User: The target is a VOC domain-containing protein from Mycobacteriales, and the binder is an antibody Fv.

Target sequence: MTTSDPTHRIDHRGTESADIEAEVDFLVNVMGMTLMRWGVHACTGKRIALLHDAAASKVELMEVDSVTGELDHIAFAVEDLHTAHGQALRAGCTEERGPFRIDAAGADTSFVRTNGGALLQLIRYDADSPDRRPWG

Starting Fv: VH: EVQLVESGGGLVQPGGSLRLSCAASGFTSDNYILHWVRQAPGKGLEWVAYIITRSGITYYADSVKGRFTISADTSKNTAYLQMNSLRAEDTAVYYCARTRDSNDPDIGWLEILHYWGQGTLVTVSS VL: DIQMTQSPSSLSASVGDRVTITCRASQSIYNVLAWYQQKPGKAPKLLIYSADSLKSGVPSRFSGSRSGTDFTLTISSLQPEDFATYYCQQEFSNPHTFGQGTKVEIK

Modelled complex:
């Protein structure tokens, strides 16, 4: 009997910010992170900032008018989305958003919420997608 | 081959209207930002407007707000700029420009104008 | 609105010269600045994005840098095809704004 081995990796931590410039400045100047780029969220039209640390761990700040935590998430890269999504549900997560395709990213993705209230994003990149480390 | 082609420019009297089109080919996504940028004769570049095609969210420069309307029909790979109440200072070559397709479920490369058309001339004159 | 002050407005240079063009933002824009090249009768062409990232296919003699709100485009050894007008643009805050341009002419 062989151990099945989908080793998921953390792709990024997404977090809302009502003062995104102040938080970028804090992460850069106090926590020593590197600002990689700014962007625009395709669904909200609000700004986003991507940062990483010396170990290439990524943080995504998402500008919002008022912080509710609804967009806060940990994103995991997985090898098989439907398998990982089903495992999460069997382990007690609730489905926040079922699997869907993002053609431009070359990826399928879904969202689940843990019993403790954490939002997780699961992402499966196509074999021919660029490696997402670091973003850009 | 990726290509943007503007059309619809011409001569119009002050107070008149024109509709510009930007036809795209060689792109595979409906999730991008399309911009209009203009250049008056002998002058520099001026940003006019953009649209985020997935959400339909738009932004306009103050100089055109209320007079111009940007739209997109992603099923036709075409964006439009409806220009109303035209003034002499709107005389310019109008370029469409767009970002690469988004490659991220949450964010995208929606602020970098990788692709430009060759422009269409709008002349507003009596 | 964020103003982008570009200097010089024009310069004359010879093939092989090192050319430096600067752009100053009226407030912080982090690294959200692009450089474009435009030849007469042609559309602008992206050279540099995110202040210092070279677009694929652009010759390595072009480089960008940032110090606070001051941004610099450098051409290390000017070539005949580099005679053009150069623009910076901030993409950090609406409205997006361009510098007034720098015309690089043959001496």
């Amino acid at each position: 009997m062989t151990t099945s081995d989908p080793t998921h990796r953390i792709d990024h931590r997404g977090t809302e910010s009502a003062d995104i410039e102040a938080e970028v400045d804090f992460l850069v100047n106090v926590m020593g992170m590197t600002l990689m780029r700014w962007g625009v969220h395709a669904c909200t039209g609000k700004r986003i900032a991507l940062l990483h640390d010396a170990a290439a761990s990524k943080v995504e700040l998402m500008e919002v008018d008022s912080v509710t935590g609804e967009l806060d998430h940990i994103a995991f890269a997985v090898e098989d989305l439907h398998t990982a999504h089903g495992q999460a549900l069997r382990a007690g997560c609730t489905e926040e958003r079922g699997p869907f395709r993002i053609d431009a990213a070359g990826a399928d993705t879904s969202f689940v919420r843990t019993n403790g209230g954490a939002l997780l994003q699961l992402i499966r990149y196509d074999a021919d997608s660029p490696d997402r480390r670091p973003w850009g | 081959e990726v290509q943007l082609v503007e059309s619809g420019g011409g001569l119009v009297q002050p107070g008149g209207s024109l509709r510009l089109s930007c036809a795209a080919s060689g792109f595979t996504s409906d999730n991008y930002i399309l911009h209009w940028v203009r250049q008056a004769p002998g002058k520099g570049l001026e940003w006019v407007a953009y649209i985020i095609t997935r959400s339909g969210i738009t932004y306009y420069a103050d100089s055109v707000k209320g007079r111009f309307t940007i739209s997109a029909d992603t099923s036709k790979n075409t964006a439009y700029l409806q220009m109303n109440s035209l003034r002499a200072e709107d005389t310019a070559v109008y370029y469409c420009a767009r970002t690469r397709d988004s490659n991220d479920p949450d964010i995208g490369w929606l602020e970098i104008l990788h692709y430009w058309g060759q422009g269409t001339l709008v002349t507003v004159s009596s | 609105d964020i103003q982008m002050t570009q200097s010089p407005s024009s310069l004359s240079a010879s093939v092989g010269d090192r050319v430096t063009i600067t752009c100053r933002a009226s407030q912080s824009i982090y690294n959200v600045l692009a450089w474009y090249q435009q030849k007469p009768g042609k559309a602008p062409k992206l050279l540099i994005y995110s202040a210092d990232s070279l677009k694929s296919g652009v010759p390595s003699r072009f480089s960008g840098s940032r110090s606070g709100t001051d941004f610099t485009l450098t051409i290390s050894s000017l070539q005949p095809e580099d005679f053009a007008t150069y623009y910076c643009q901030q993409e950090f805050s609406n409205p997006h704004t361009f510098g007034q341009g720098t015309k690089v002419e043959i001496k």

Where is the site?

Expert: It centres on the target's strand and loop from Leu35 to Gly45, flanked by helical patches around Asp25 and Ala104. All structures and binding outcomes here are computed predictions, not measurements. Numbering is sequential along each chain. Binder residues are marked heavy or light; all others belong to the target.

User: The first trial is heavy Tyr59Met/Ser102Ala/Ile107Pro. What happens?

Expert: Heavy Tyr59 and heavy Ser102 hydrogen-bond to the backbones of Gly45 and Ala105, respectively, while heavy Ile107 rests on Ile48. The variant ranks lower than the start, which remains the current lead. No reliable pose emerges, though losing the tyrosine hydroxyl or constraining the loop with proline could be responsible.

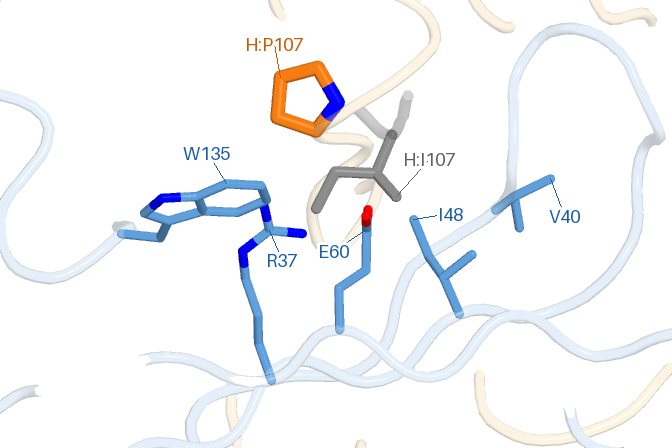
Heavy Ile107Pro is overlaid on the earlier pose near Val40 and Ile48, with the old side chain gray, the new one orange and target residues blue. Dashes in these pictures mark polar contacts in a single prediction; the text follows the consensus of the predictions, so the two can differ.

User: What about heavy Ser29Thr/Ser102Lys/Asp106Ser with light Phe92His?

Expert: Heavy Ser29 grazes Ala104, heavy Ser102 bonds to Ala105, and heavy Asp106 bonds through its backbone to His41, near the like-charged Glu60. Light Phe92 lies against Glu21 and Trp38. These replacements are predicted to destabilize the complex greatly. The pose is uncertain, so contacts cannot explain why.

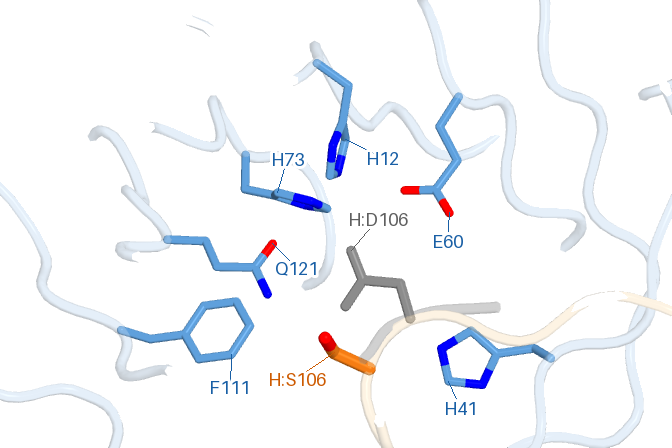
Heavy Asp106Ser is overlaid on the earlier pose near His41 and Glu60.

User: And heavy Ile57Thr/Tyr59Gln with light Tyr30Arg?

Expert: Heavy Ile57 touches Thr44, and heavy Tyr59 bonds to Gly45. Light Tyr30 covers Val24, Leu35 and Trp38 and hydrogen-bonds to Glu21 and Asp25. The modelled interaction gets much weaker. There is no dependable pose, but lost hydrophobic packing is a plausible cause.

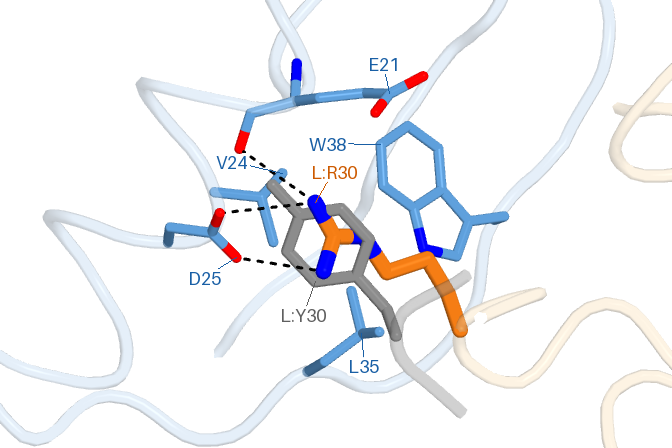
Light Tyr30Arg is shown with Glu21, Val24, Asp25, Leu35 and Trp38.

User: What does heavy Ser102Tyr/Gly108Leu do?

Expert: Heavy Ser102 has its backbone bond to Ala105, while heavy Gly108 only skims Arg37, Gly39, Val40 and Ile48. The pair ranks higher and becomes the current lead.

The pose shifts. Heavy Tyr102 rests on Ala104, and heavy Leu108 touches Ala42 and pairs backbones with Val40. Heavy Leu110 gains a backbone bond to Trp38 and heavy Trp109 spreads over Trp38 and Gly39, although heavy Ile33 loses its packing against Val40. Replacing a flexible glycine may help this loop, CDR-H3, align with the target strand, but neither replacement is tested alone.

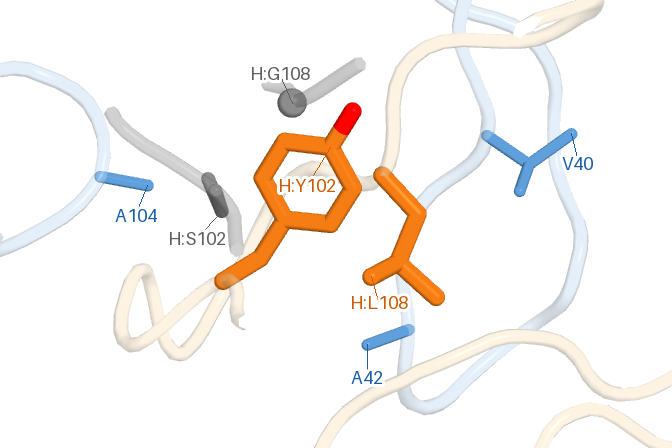
Heavy Ser102Tyr/Gly108Leu appears beside Val40, Ala42 and Ala104.

User: How does heavy Pro105Asp/Leu110Phe/Glu111Asp with light Asn94Arg fare?

Expert: Heavy Pro105 brushes Ala42, Arg97 and Phe100 through Ile102, and heavy Leu110 holds Trp38. Heavy Glu111 and light Asn94 have no lasting contacts. The set is predicted to stabilize the complex, and all four replacements carry forward.

Heavy Asp105 meets Ile102 and hydrogen-bonds to the backbones of Asp103 and Ala104. Heavy Phe110 keeps Trp38 and extends across Gly39 and Val40, while heavy Asp111 stays unengaged. Aspartate readily accepts bonds from backbone amides, and phenylalanine offers a broad nonpolar face. Those gains may outweigh the like charges now placed together: heavy Asp105 by Asp103, and light Arg94 by Arg47.

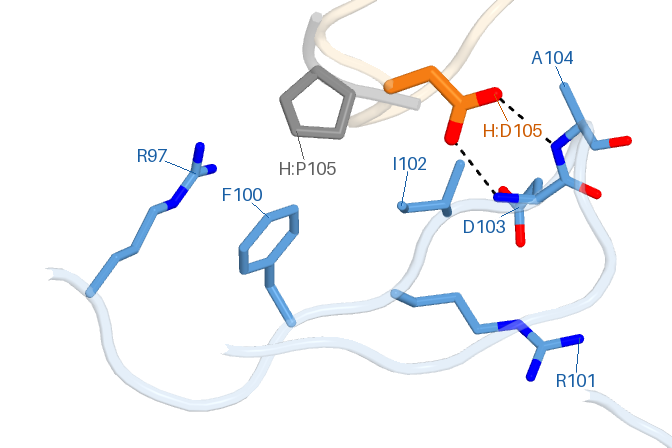
Heavy Pro105Asp is shown with Arg97 and Phe100 through Ala104.

User: What about heavy Asp105Pro/Phe110Leu with light Arg94Asn?

Expert: This reverts the residues facing Ile102 through Ala104, Trp38 through Val40, and Arg47. It ranks far below the current lead. Heavy Pro105 touches Phe100 without hydrogen bonding, and heavy Leu110 reaches only Trp38. Since heavy Asp111 remains, the previous gain appears to depend on something among the reverted three.

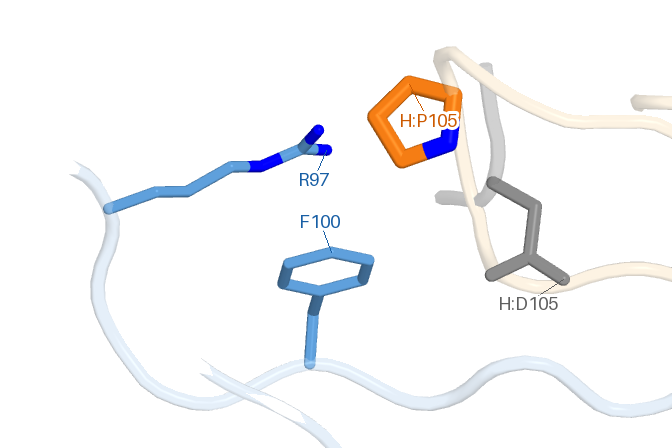
Heavy Asp105Pro is shown near Arg97 and Phe100, with the old binder overlaid on the new pose.

User: And heavy Asp106Gln/Ile107Val with light Tyr30Arg?

Expert: In the current lead, heavy Asp106 touches His41, pairs backbones with Ala42 and forms a salt bridge with Arg97. Heavy Ile107 meets Ile48. Light Tyr30 covers Val24, Val28 and Leu35 and bonds to Asp25. The modelled interaction weakens sharply.

Most contacts survive, and light Arg30 even forms a salt bridge with Asp25 and bonds to Asn29. However, neutral heavy Gln106 loses the Arg97 bridge. That loss, or arginine's poorer match to a nonpolar patch, may be the cost.

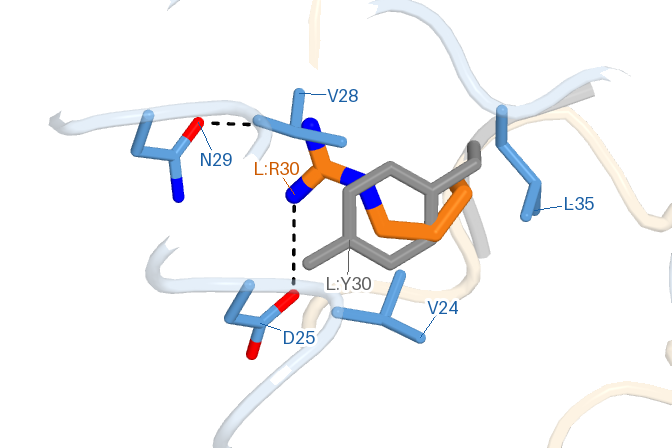
Light Tyr30Arg appears among Val24, Asp25, Val28, Asn29 and Leu35.

User: What comes of heavy Arg54Val/Arg100Leu with light Arg94Tyr?

Expert: Heavy Arg54 leans on Ala42, heavy Arg100 grazes Ala104, and light Arg94 sits near Arg47. The variant ranks much lower. Heavy Val54 keeps Ala42, heavy Leu100 has no stable partner, and light Tyr94 removes the like-charge pairing. Elsewhere, heavy Ile52 loses Val40, and heavy Asp105 loses Ile102 and its Asp103 bond, so the damage may be indirect.

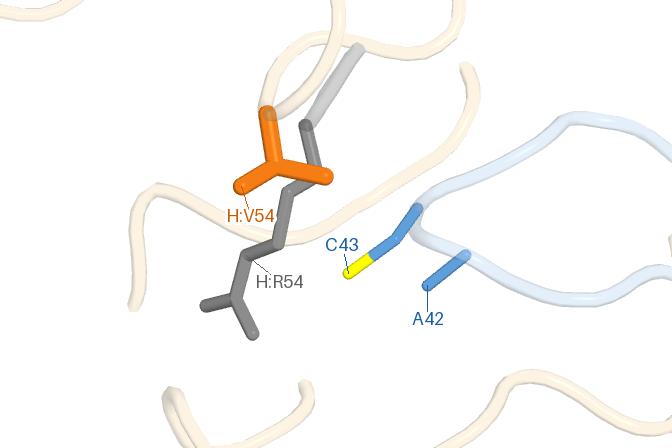
Heavy Arg54Val is shown beside Ala42 and Cys43.

User: How about heavy Ile33Val/Tyr59Arg/Asp105Thr with light Phe92Trp?

Expert: Heavy Ile33 skims Val40, heavy Tyr59 bonds to Gly45, heavy Asp105 bonds to Asp103 and Ala104, and light Phe92 contacts Glu21 and Trp38. The prediction is a less stable complex. Light Trp92 adds packing against Val24 and Leu35, but heavy Thr105 merely rests on Ala104 and heavy Arg59 hardly reaches Gly45. The lost hydrogen bonds probably outweigh the larger ring's contacts.

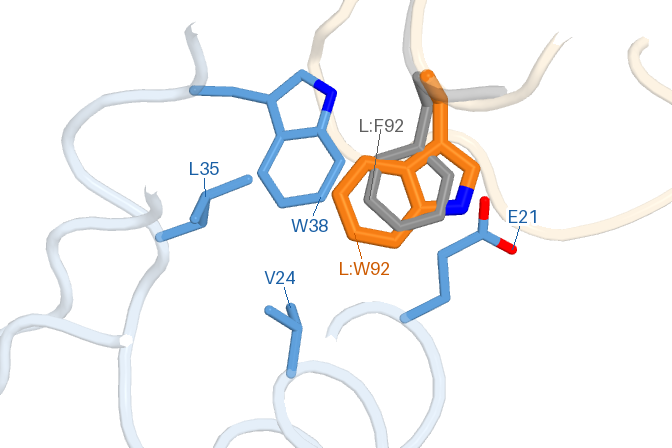
Light Phe92Trp appears with Glu21, Val24, Leu35 and Trp38.

User: What does heavy Arg100Pro/Asn103Tyr do?

Expert: Heavy Arg100 brushes Ala104, and heavy Asn103 hydrogen-bonds to the target's Asp103. This trial ranks lower. Heavy Pro100 makes no lasting contact, and heavy Tyr103 lies against Asp103 without bonding. An aromatic ring may suit that carboxylate less well than an amide does.

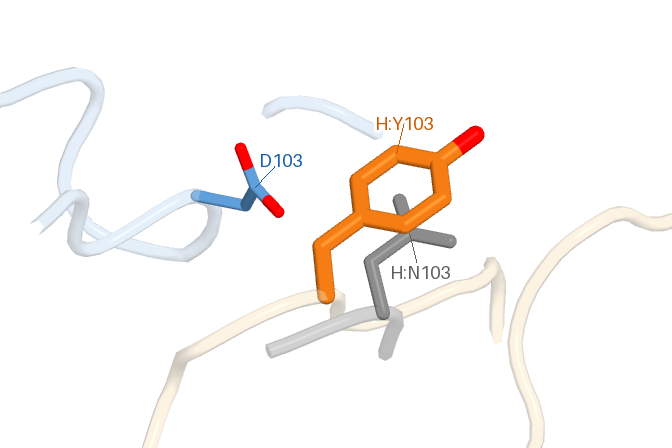
Heavy Asn103Tyr is shown beside the target's Asp103.

User: And heavy Asp106Pro/Leu108Arg?

Expert: Heavy Asp106 engages His41, Ala42 and Arg97, while heavy Leu108 holds Val40 and Ala42. The pair is predicted to destabilize the complex severely. Both positions keep their backbone bonds, but the Arg97 bridge disappears, as does heavy Asp105's bond to Asp103. As with glutamine at heavy position 106, the missing negative charge may matter.

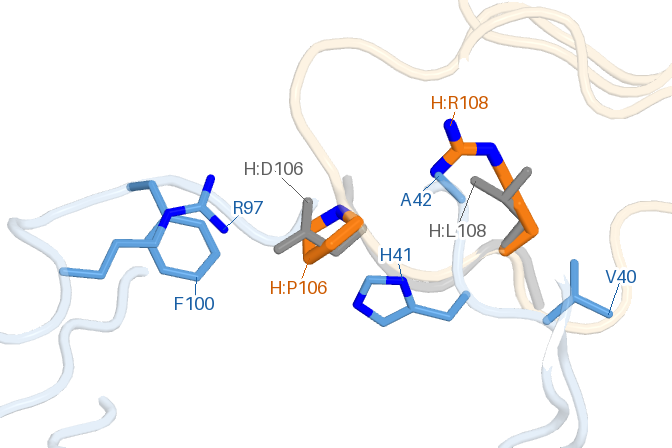
Heavy Asp106Pro/Leu108Arg appears near Val40, His41, Ala42 and Arg97.

User: What happens with heavy Leu108Lys/Phe110Lys?

Expert: Both old residues pair with the target's backbone, together covering Trp38 through Val40 and Ala42. The modelled interaction becomes far weaker. No trustworthy pose results, but burying charged lysines against this largely nonpolar surface would likely be costly.

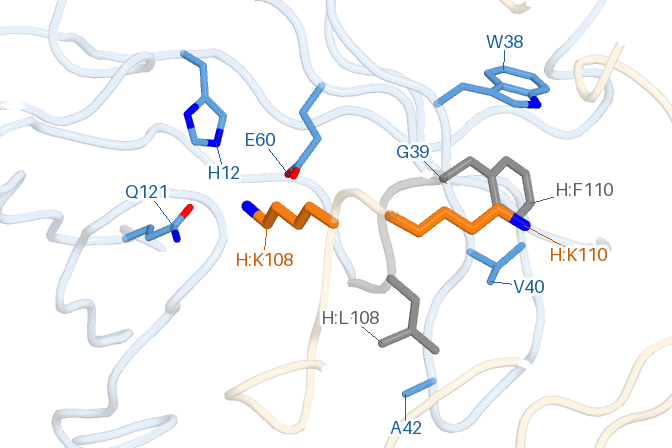
Heavy Leu108Lys/Phe110Lys is overlaid on the earlier pose near Trp38, Gly39, Val40 and Ala42.

User: How does heavy Ser55Leu/Ile57Asp compare?

Expert: Heavy Ser55 bonds to Ala42's backbone and touches Cys43, while heavy Ile57 rests on Thr44. The variant ranks far lower. In a shifted pose, heavy Leu55 touches Cys43 and Thr44 but lacks the bonding hydroxyl, and heavy Asp57 finds no partner. Heavy Asp105 also moves from Ile102 toward Arg97, suggesting that the disturbance spreads across the site.

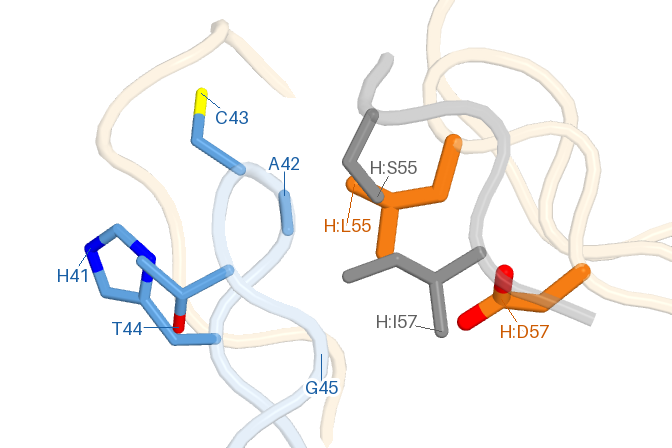
Heavy Ser55Leu/Ile57Asp is shown along His41 through Gly45.

User: What about heavy Ile52Phe/Ser55Ile with light Ser93Thr?

Expert: Heavy Ile52 contacts Val40 and Ala42, heavy Ser55 bonds to Ala42, and light Ser93 bonds to Glu21. The modelled interaction gets weaker. Light Thr93 keeps its bond, but heavy Phe52 trades Ala42 for Gly45, and heavy Ile55 only presses against Cys43 and Thr44. Both nonpolar replacements at heavy position 55 lose the Ala42 bond, suggesting that a small polar residue fits better.

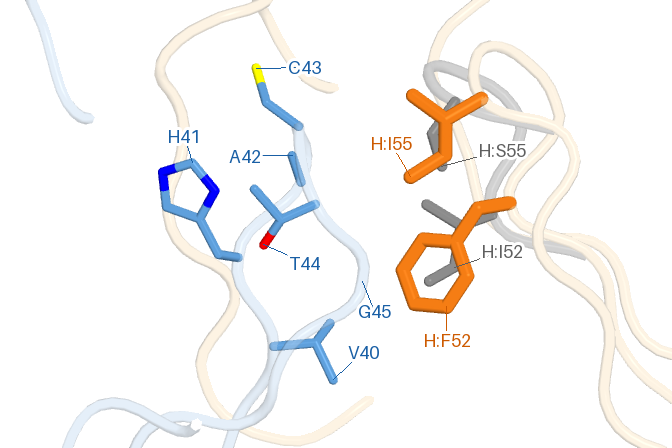
Heavy Ile52Phe/Ser55Ile appears along Val40 through Gly45.

User: And heavy Arg100Thr/Asp105Lys with light Val32Trp?

Expert: Heavy Arg100 skims Ala104, heavy Asp105 engages Ile102 through Ala104, and light Val32 touches Trp38. A large destabilization is predicted. Light Trp32 adds Leu35 and Arg37, but heavy Lys105 only grazes Ala42, and heavy Asn103 loses its Asp103 bond. Lysine's charged side chain cannot accept hydrogen bonds as aspartate does, which may explain the decline.

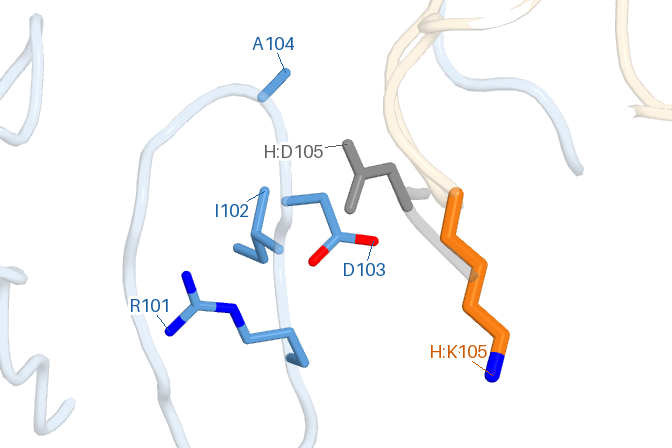
Heavy Asp105Lys is shown with Arg101 through Ala104.

User: What follows from heavy Asp105Glu with light Tyr30Asp/Asn31Gln/Phe92Met?

Expert: Heavy Asp105 bonds to Asp103 and Ala104. Light Tyr30 covers Val24, Val28 and Leu35, light Asn31 brushes Leu35 and Met36, and light Phe92 meets Glu21 and Trp38. The design ranks much lower.

The pose shifts, with the new light residues gathering around Thr34 and Leu35. Heavy Glu105 touches Ile102 but loses the hydrogen bonds. Glutamate may be too long for that spot, though removing both aromatic rings could matter as much.

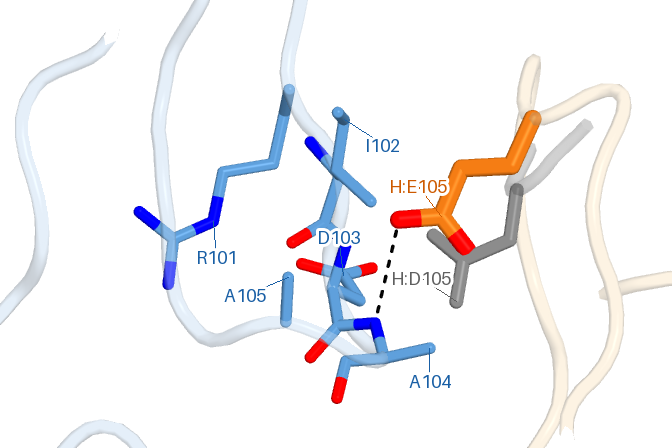
Heavy Asp105Glu appears beside Arg101 through Ala105.

User: How does heavy Arg100Pro/Ile112Gly with light His96Trp fare?

Expert: Heavy Arg100 just reaches Ala104, while heavy Ile112 and light His96 have no persistent target contacts. The modelled interaction gets stronger, and this becomes the current lead.

None of the new residues steadily touches the target. However, heavy Asp111 gains a salt bridge with Arg37, heavy Tyr102 reaches Asp103, and heavy Asn103 now bonds to Asp103 through its own backbone. The replacements probably reshape CDR-H3 or its support. Heavy Arg100Pro also appears in a lower-ranking trial, so it cannot take the credit by itself.

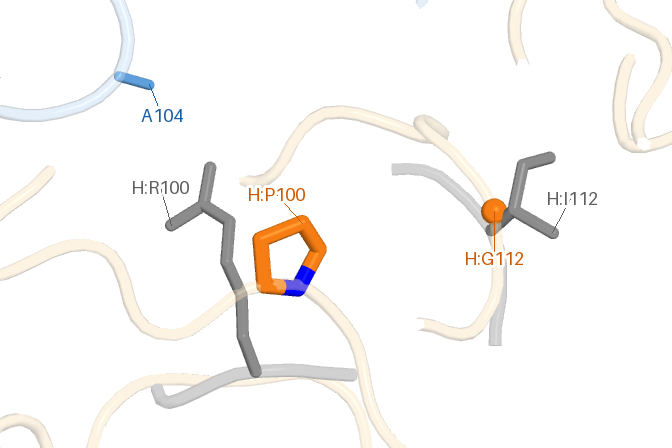
Heavy Arg100Pro/Ile112Gly is shown with Ala104.

User: Which design is best overall?

Expert: This last one, which ranks far above the start and has a confidently predicted interface. It carries heavy Arg100Pro/Ser102Tyr/Pro105Asp/Gly108Leu/Leu110Phe/Glu111Asp/Ile112Gly and light Asn94Arg/His96Trp.

Final Fv: VH: EVQLVESGGGLVQPGGSLRLSCAASGFTSDNYILHWVRQAPGKGLEWVAYIITRSGITYYADSVKGRFTISADTSKNTAYLQMNSLRAEDTAVYYCARTPDYNDDDILWFDGLHYWGQGTLVTVSS VL: DIQMTQSPSSLSASVGDRVTITCRASQSIYNVLAWYQQKPGKAPKLLIYSADSLKSGVPSRFSGSRSGTDFTLTISSLQPEDFATYYCQQEFSRPWTFGQGTKVEIK

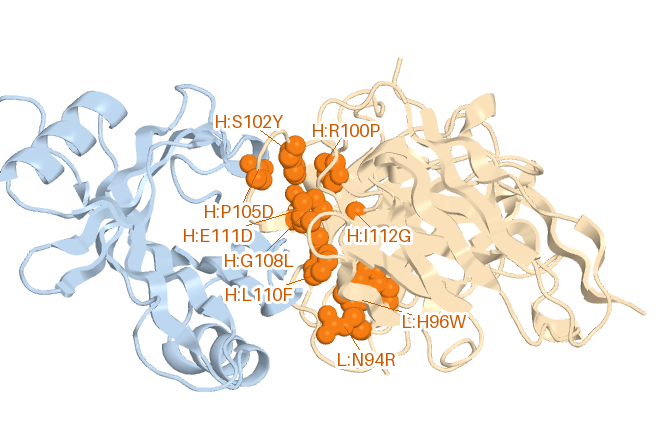
The whole final complex shows the target in pale blue, the binder in pale orange and side chains that differ from the start as orange spheres.

User: What does this target want from a binder?

Expert: The predictions favor a hydrophobic CDR-H3 stretch, heavy Ile107, Leu108, Trp109 and Phe110, that pairs with the target's backbone at Trp38 and Val40 and covers the surface out to Ile48. Around it they favor short acidic side chains: heavy Asp105 for the backbone of Asp103 and Ala104, heavy Asp106 for Arg97, and heavy Asp111 for Arg37.

At the edges, they favor small, polar heavy Ser55 by Ala42, nonpolar heavy Ile52 and heavy Ile57 by Val40 and Thr44, and aromatic rings: heavy Tyr102 on Ala104, light Tyr30 on Val24, Val28 and Leu35, and light Phe92 on Trp38.

They disfavor positive charges in the hydrophobic stretch, charged residues at light position 30, and extra bulk gained at the expense of hydrogen bonds. Because every trial combines replacements, these preferences for individual positions remain inferences.